# Sequential variants of a 92-residue minibinder against a putative cellulose-binding protein from Thermomicrobium

The target was a putative cellulose-binding protein from Thermomicrobium.

Target sequence: MLLSEAIVRRMEKVAQLSCQVRELWAVSSELVAAHRAALARFAQGEQAIAARRETVEAEGDQARALRETVRQQTEQLRATVEEHARPIAE

Starting minibinder, the first reference: DKLRELRRAERELYRKEDRVRDRFEEADPEDIEDAVEEILAFFREYIDLFEAYIDLLESQPPSEDVQEDIEIYRAFVRLFKRIIDAIEDLLD

Computed backbone of the complex, before any changes:
């Protein structure tokens, strides 16, 4: 194979690579765009889950505080009843 | 959490995209095959990312939305693998 023929074949291979790879890159760009749309759905779902978690956590804190308040009030009532119902008997 | 980790990885790949594309489009004939090899490595990184998203989705409670997303990412993996195979054939 002559040197000039080798150079021409190299140039033809470069042209083929450039053309075909550019086309395949364009297809990959469409796939990346579709993936970014899927990411947007994930971000929306994550935001909704985070908002729900905050609501559940706040409700749990409220329920815990209410139970403690009821417990304290029940204990105060029990002590008051015991004080007023203390036996007079001897 | 895992989703934030994967979104960071995707953003890094997105920043790398311009560098990989520019190297290929600016490559001289003696450098074109090396630039194409870098494109292949870049596509393989995306496949790794897509498979990680599939793993994340498979760890979630089943639903039609989750299953649809899994199928989408499986299609992405298959298409990127076909693109890689096509480019590798051109390098032969």
């Amino acid at each position: 194979m002559l040197l000039s023929e080798a150079i021409v074949r190299r140039m033809e291979k470069v042209a083929q690579l450039s053309c075909q790879v550019r086309e395949l890159w364009a297809v990959s760009s469409e796939l990346v765009a579709a993936h970014r749309a899927a990411l947007a759905r994930f971000a929306q779902g994550e935001q909704a889950i985070a908002a729900r978690r905050e609501t559940v956590e706040a409700e749990g804190d409220q329920a815990r505080a209410l139970r403690e308040t009821v417990r304290q009030q029940t204990e105060q009532l029990r002590a008051t009843v015991e004080e007023h119902a203390r036996p007079i008997a001897e | 959490d895992k989703l934030r980790e994967l979104r960071r990885a995707e953003r890094e790949l997105y920043r790398k995209e311009d560098r990989v594309r520019d190297r290929f489009e600016e490559a001289d004939p003696e450098d074109i095959e090396d630039a194409v090899e870098e494109i292949l490595a870049f596509f393989r990184e995306y496949i790794d990312l897509f498979e990680a998203y599939i793993d994340l989705l498979e760890s979630q409670p089943p639903s039609e939305d989750v299953q649809e997303d899994i199928e989408i990412y499986r299609a992405f993996v298959r298409l990127f693998k076909r693109i890689i195979d096509a480019i590798e054939d051109l390098l032969d």

All structures and binding effects described here were computed from structure predictions; none was measured.

## 1. Y46W and F76L

The first variant combined Y to W at position 46, in the binder's second helix, with F to L at position 76, in its third. The starting design had no reliably predicted placement on the target, so the earlier contacts of these residues cannot be stated.

The variant was far superior by the score, and both mutations entered the reference. W46 now lay against the target's V32 and H35, and L76 against L31 and H35. Apolar side chains plausibly suit this largely apolar patch, although the two effects were not separated.

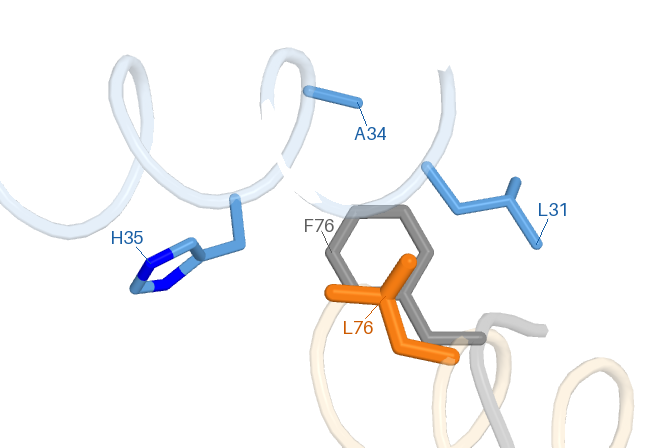
Close-up of F76L beside target residues L31, A34 and H35, with the old side chain in gray, the new one in orange and the target in blue. In every panel, a dashed line is a polar contact in that particular model; only those that persist from model to model count as bonds in the text.

## 2. E25M and L57V

Here E became M at position 25 (helix 1) and L became V at position 57 (helix 2). E25 had made only slight contact with the target's R22, while L57 had rested on F42.

This variant was predicted to bind worse, and the reference was kept. M25 made fuller contact with R22, and V57 still reached F42. One possible reason is that methionine removed a negative charge facing the positive R22; the smaller valine may also have contributed.

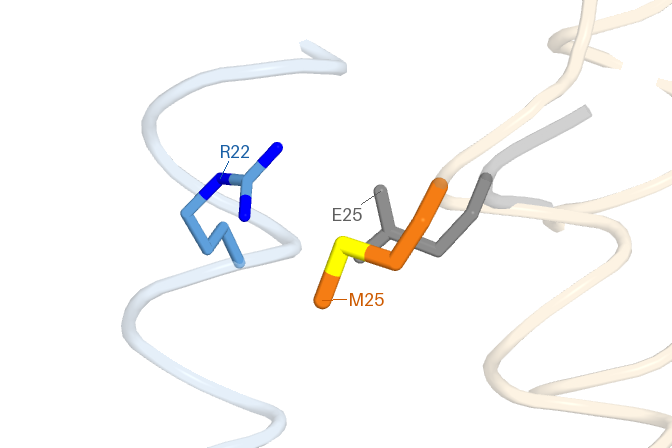
Close-up of E25M, with target residue R22.

## 3. E10D, F42Y, L79A and I83L

Four mutations were made together: E to D at position 10 (helix 1), F to Y at 42 (helix 2), and L to A at 79 and I to L at 83 (both helix 3). In the reference, E10 hydrogen-bonded to the target's H35, F42 touched W25, L79 touched L31, and I83 touched L24 and S28.

The modelled interaction got stronger, and all four mutations were carried forward. D10 kept its hydrogen bond and also lay against H35. Y42 and A79 retained their contacts, and L83 additionally reached V27. The added apolar contact may have helped, but no single mutation can be credited.

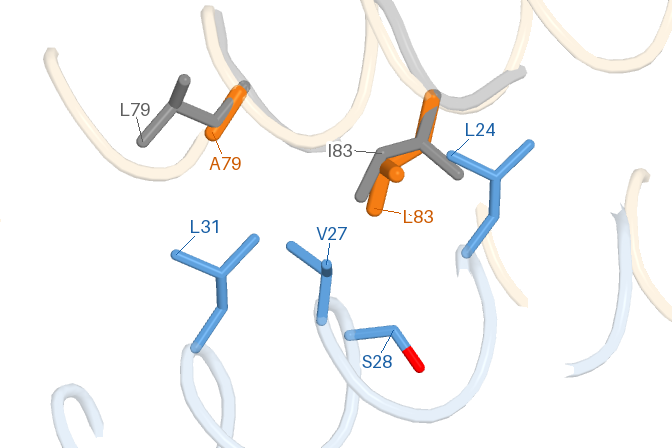
Close-up of I83L and L79A, with target residues L24, V27, S28 and L31.

## 4. Q60R and A86Q

At position 60, in a loop, Q was replaced by R; at position 86, in helix 3, A was replaced by Q. Q60 had no lasting contact with the target, and A86 only grazed L24.

By the score the variant was superior, so it became the reference. R60 formed a salt bridge with the target's E46, and Q86 covered L24 more fully. Opposite charges make the first contact easy to rationalize, but the pair was tested only together. Elsewhere, the binder's E25 gained a salt bridge with R22.

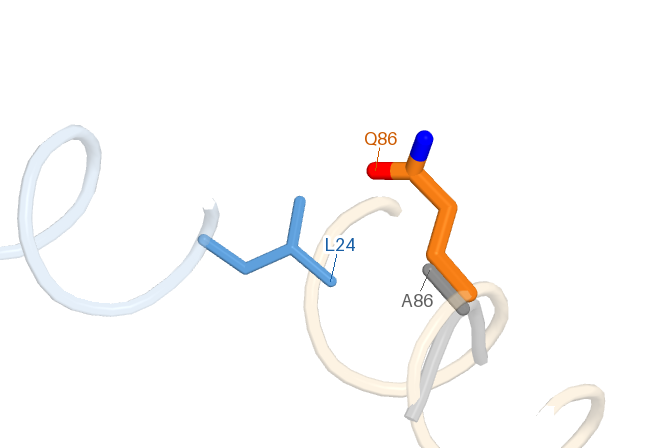
Close-up of A86Q, with target residue L24.

## 5. D10N, F24L, E30V and Y53H

This variant carried D to N at position 10 and F to L at 24 (helix 1), E to V at 30 (loop), and Y to H at 53 (helix 2). D10 had hydrogen-bonded to the target's H35; F24 had lain against S18, V21 and R22; E30 had brushed R10; and Y53 had touched H35 and L39.

Predicted binding was far worse, and none of the four was kept. N10 retained the hydrogen bond and H53 both of its contacts. L24 lost S18 and V21 but touched W25, while V30 no longer reached the target. The E25–R22 salt bridge also disappeared. Loss of negative charge near basic target residues is a plausible contributor, as is the smaller side chain at position 24.

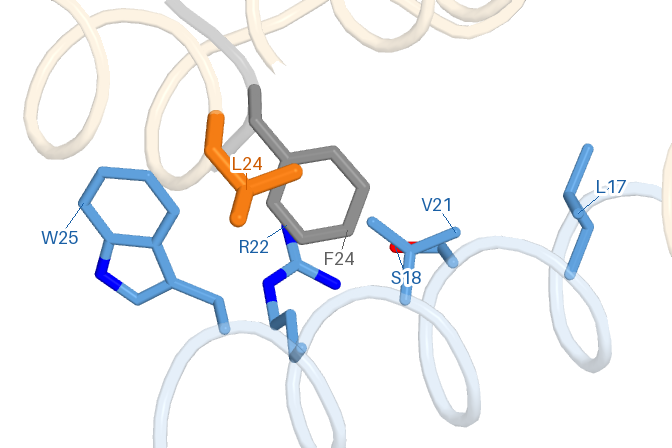
Close-up of F24L, with target residues L17, S18, V21, R22 and W25.

## 6. L49Y and L56V

Two leucines of helix 2 were changed: L to Y at position 49, which had no lasting target contact, and L to V at position 56, which had rested on the target's F42.

The score hardly moved, and the reference stood. Y49 reached H35, but V56 let go of F42, and the binder's Y53 left H35 while R60 moved onto F42. These gains and losses may have offset one another.

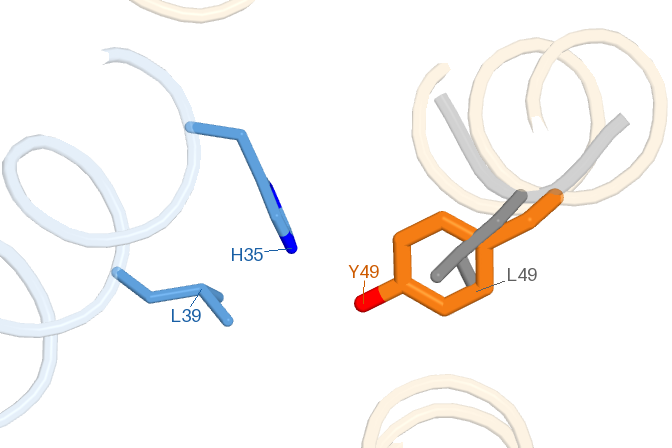
Close-up of L49Y, with target residues H35 and L39.

## 7. I32L and F50W

Also in helix 2, I was changed to L at position 32 and F to W at position 50. I32 had sat against the target's V14, L17 and S18, and F50 against H35.

The variant was inferior by the score and was not adopted. L32 touched the same three residues, and W50 even added a hydrogen bond to H35. However, the binder's P29 lost its backbone hydrogen bond to R10, and Y73 its hydrogen bond to H35. Those losses may matter, but the direct contacts of the mutated residues do not explain the result.

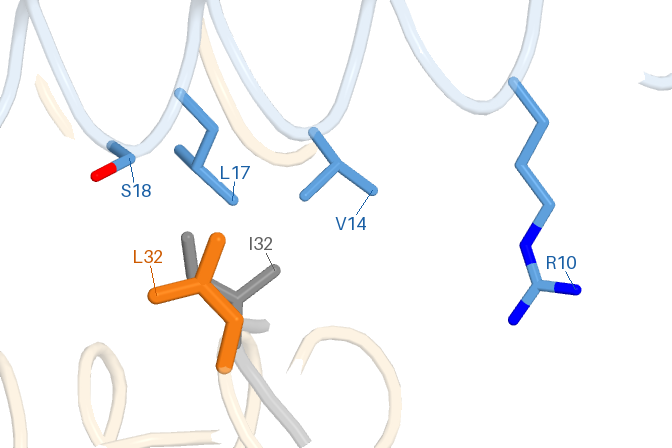
Close-up of I32L, with target residues R10, V14, L17 and S18.

## 8. Y73W and A79M

In helix 3, Y was replaced by W at position 73 and A by M at position 79. Y73 had hydrogen-bonded to the target's H35 and lain against H35 and A38; A79 had touched L31.

Predicted binding was about unchanged, so the reference remained. W73 lost the hydrogen bond but extended its contact to L39, while M79 stayed on L31. A broader aromatic surface may have compensated for the lost polar contact.

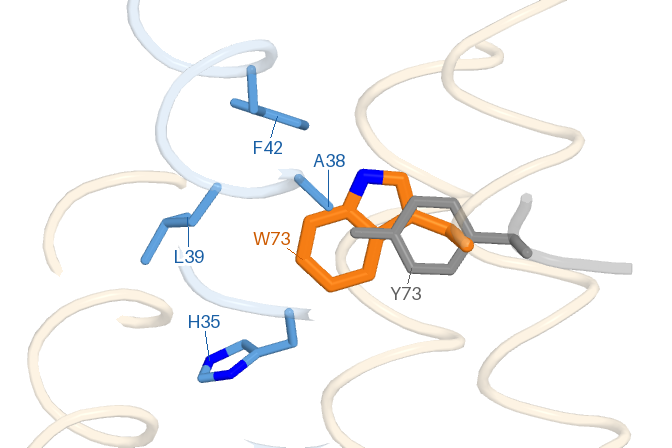
Close-up of Y73W, with target residues H35, A38, L39 and F42.

## 9. F50W and F80M

F to W at position 50 (helix 2) was tried again, now with F to M at position 80 (helix 3). F50 had touched the target's H35, and F80 had covered S28 and L31.

The two designs were nearly level by the score, and neither mutation was carried forward. W50 hydrogen-bonded to H35 and also reached L31; M80 kept both of its contacts. Methionine, long and apolar, presumably filled much the same space as phenylalanine.

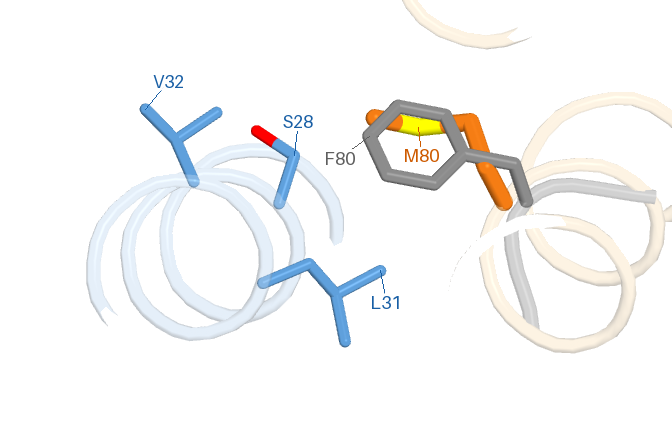
Close-up of F80M, with target residues S28, L31 and V32.

## 10. D10K and E33K

Two acidic residues were replaced by lysine: D at position 10 (helix 1) and E at position 33 (helix 2). D10 had hydrogen-bonded to the target's H35. E33 had formed a salt bridge with R10 and lain against L17.

The modelled interaction became much weaker, and the reference was retained. K10 lay against L39 instead of bonding to H35, and K33 lost its target contacts altogether. Repulsion between K33 and the positive R10 is a likely factor, though the two reversals were not tested apart.

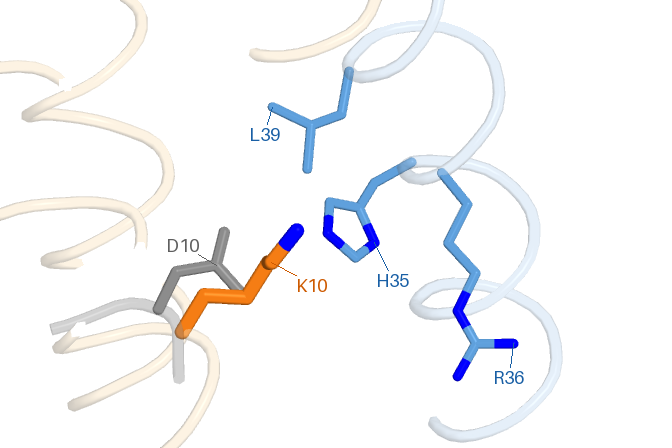
Close-up of D10K, with target residues H35, R36 and L39.

## 11. R21W and Y42I

This variant paired R to W at position 21 (helix 1) with Y to I at position 42 (helix 2). Both original side chains had rested on the target's W25.

It scored about the same as the reference, which was left unchanged. W21 held W25 and added R22, whereas I42 lost its target contact. The larger aromatic at position 21 may have made up for the loss at position 42.

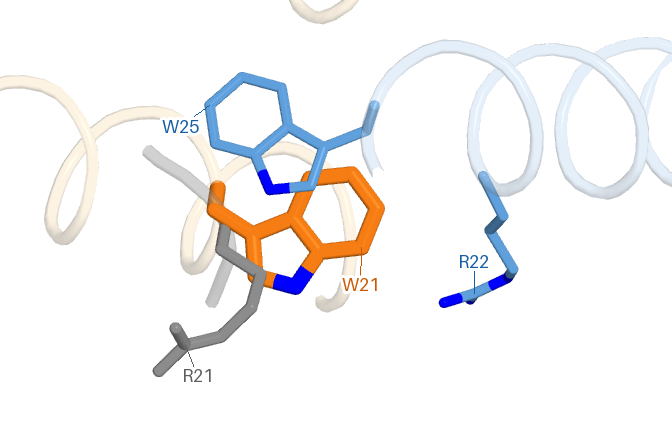
Close-up of R21W, with target residues R22 and W25.

## 12. E30D and Y53V

E became D at position 30 (loop), and Y became V at position 53 (helix 2). E30 had made marginal contact with the target's R10, and Y53 had lain against H35 and L39.

The variant was predicted to bind better, and both mutations joined the reference. D30 still only skimmed R10, and V53 touched nothing on the target. Nearer the start of helix 1, the binder's L3 and R7 gained contact with A43, and D10 with L39. The local contacts do not explain the gain, which may reflect these shifts elsewhere.

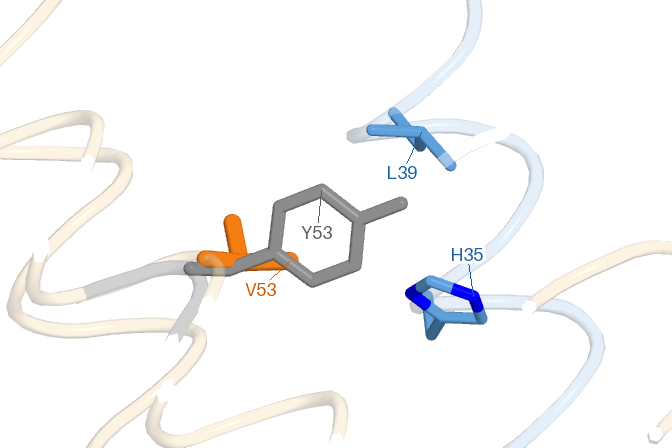
Close-up of Y53V, with target residues H35 and L39.

## 13. L56M and A79L

L was changed to M at position 56 (helix 2) and A to L at position 79 (helix 3). L56 had rested on the target's F42, and A79 on L31.

No clear change in predicted binding followed, and the reference was kept. M56 and L79 preserved those contacts, consistent with one apolar side chain standing in for another.

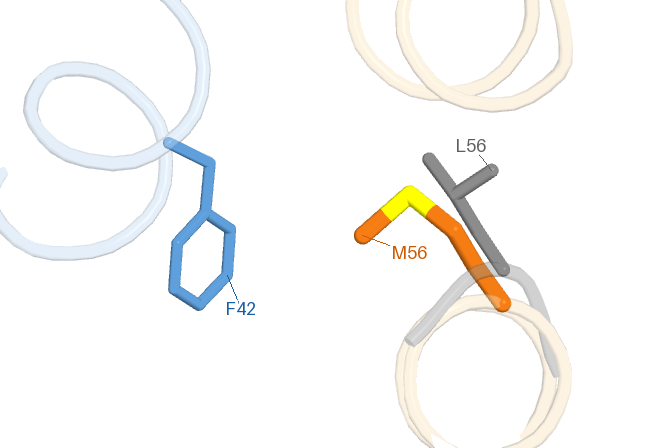
Close-up of L56M, with target residue F42.

## 14. I32S and L49A

Two apolar residues of helix 2 were reduced: I to S at position 32 and L to A at position 49. I32 had covered the target's V14, L17 and S18, while L49 had only grazed H35.

The result was inferior by the score, and the mutations were dropped. S32 kept a trace of contact with V14, and A49 had none with the target. A small, polar serine probably suited the apolar V14 and L17 poorly, though the loss at position 49 was not isolated.

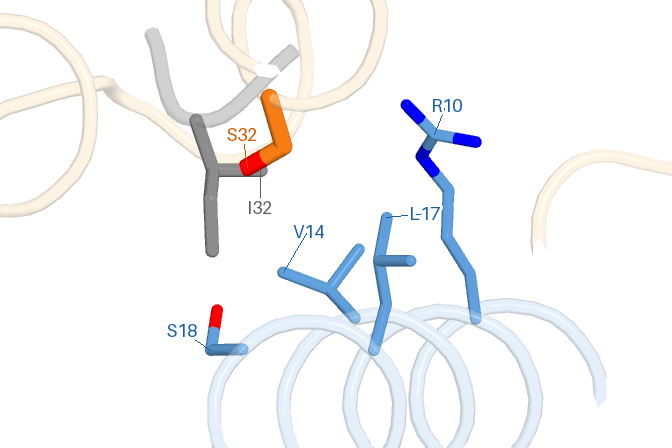
Close-up of I32S, with target residues R10, V14, L17 and S18.

## 15. R21Q and D92T

R to Q at position 21 (helix 1) was combined with D to T at position 92, in the terminal loop. R21 had lain against the target's W25, and the backbone of D92 had hydrogen-bonded to K13.

Predicted binding stayed about level, and the reference did not change. Q21 remained on W25, while T92 merely brushed K13. Contact with W25 evidently did not depend on a positive charge at position 21.

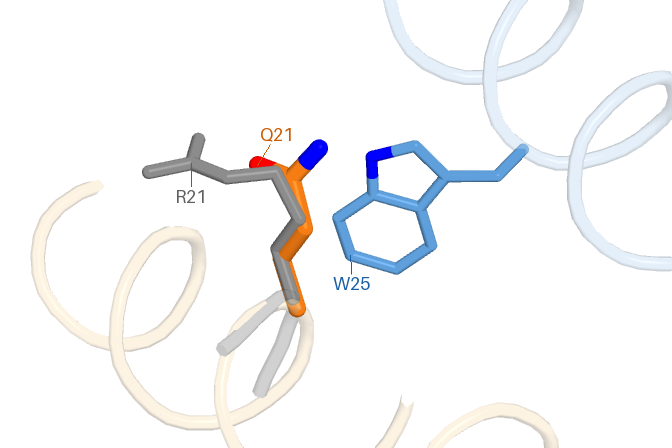
Close-up of R21Q, with target residue W25.

## 16. Y42F, L49I, I72F and F80L

Four mutations were combined: Y to F at position 42 and L to I at 49 (helix 2), with I to F at 72 and F to L at 80 (helix 3). Y42 had touched the target's W25, L49 had grazed H35, I72 had grazed R41, and F80 had covered S28 and L31.

The variant was predicted to bind far worse, and the reference stood. F42 lost W25, I49 was little changed, F72 moved onto A34, and L80 kept only faint contact with L24 and S28. Leucine's smaller side chain may have left L31 uncovered, but the drop cannot be assigned to one mutation.

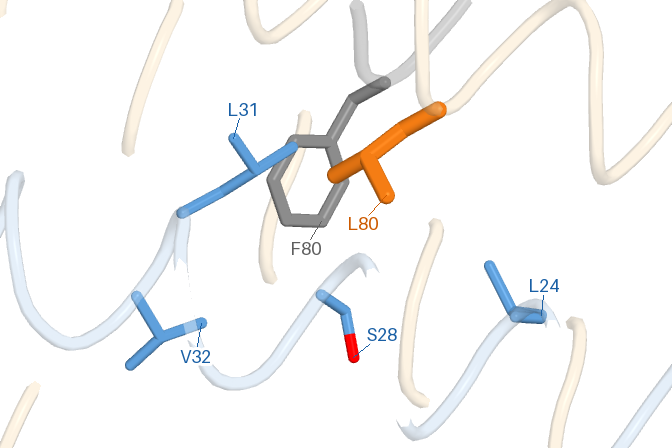
Close-up of F80L, with target residues L24, S28, L31 and V32.

## 17. I39G and F43Y

In helix 2, I was changed to G at position 39 and F to Y at position 43. I39 had lain against the target's W25, and F43 against W25 and S28.

Modelled binding was weaker, and neither mutation was retained. Y43 kept its contacts and gained a hydrogen bond to S28, but G39 touched nothing on the target. Glycine has no side chain to cover W25, which probably outweighed the new polar contact.

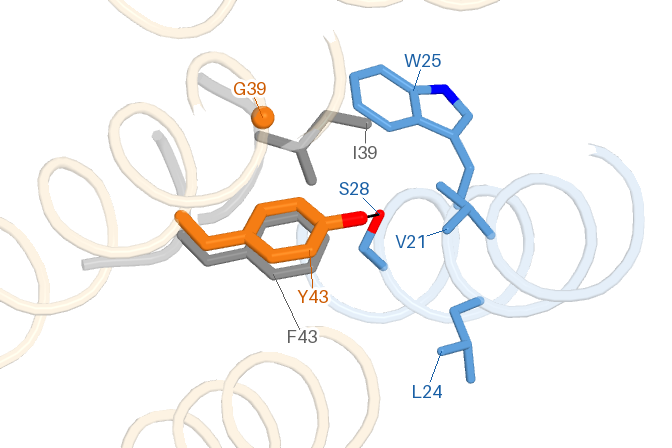
Close-up of I39G and F43Y, with target residues V21, L24, W25 and S28.

## Overall best design

The best design overall was the variant with E30D and Y53V, which also carried every mutation adopted before it. It was predicted to bind far better than the starting design.

Final sequence: DKLRELRRADRELYRKEDRVRDRFEEADPDDIEDAVEEILAYFREWIDLFEAVIDLLESRPPSEDVQEDIEIYRALVRAFKRLIDQIEDLLD

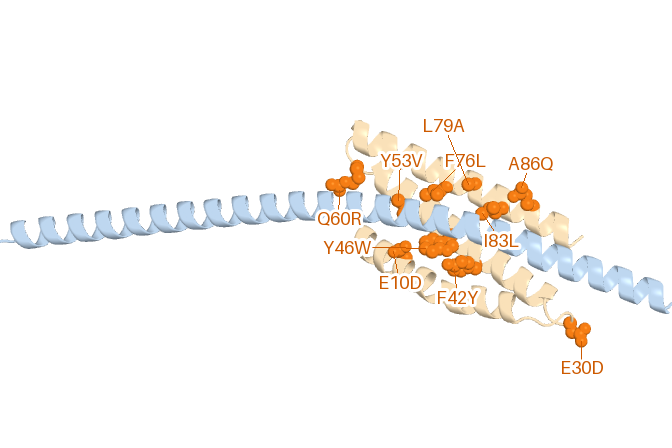
The whole final complex, with the target in pale blue, the binder in pale orange and the side chains that differ from the start as orange spheres.

## What this target wants from a binder

The predictions favored an apolar core flanked by acidic residues. In the binder, I32, I39, F43, W46, L76, F80 and L83 covered a target strip running from V14 through W25 to H35. Position 32 favored isoleucine: both leucine and serine appeared in weaker variants, each alongside another mutation. Position 80 tolerated methionine, while leucine occurred only in a much weaker combination.

Around this core, D10, E25 and E33 faced the target's H35 and R36, R22, and R10. Acidic side chains were favored there, and lysine at positions 10 and 33 is best avoided, although those mutations were tested only together. R60 suited the acidic E46.

Other positions were more permissive. Position 21 accepted tryptophan or glutamine, position 56 valine or methionine, and position 79 alanine, methionine or leucine, all with little predicted change. Contact at position 53 appeared dispensable. The predictions therefore favor preserving the apolar core and its acidic flank, and avoiding glycine or small polar residues where the core meets the target.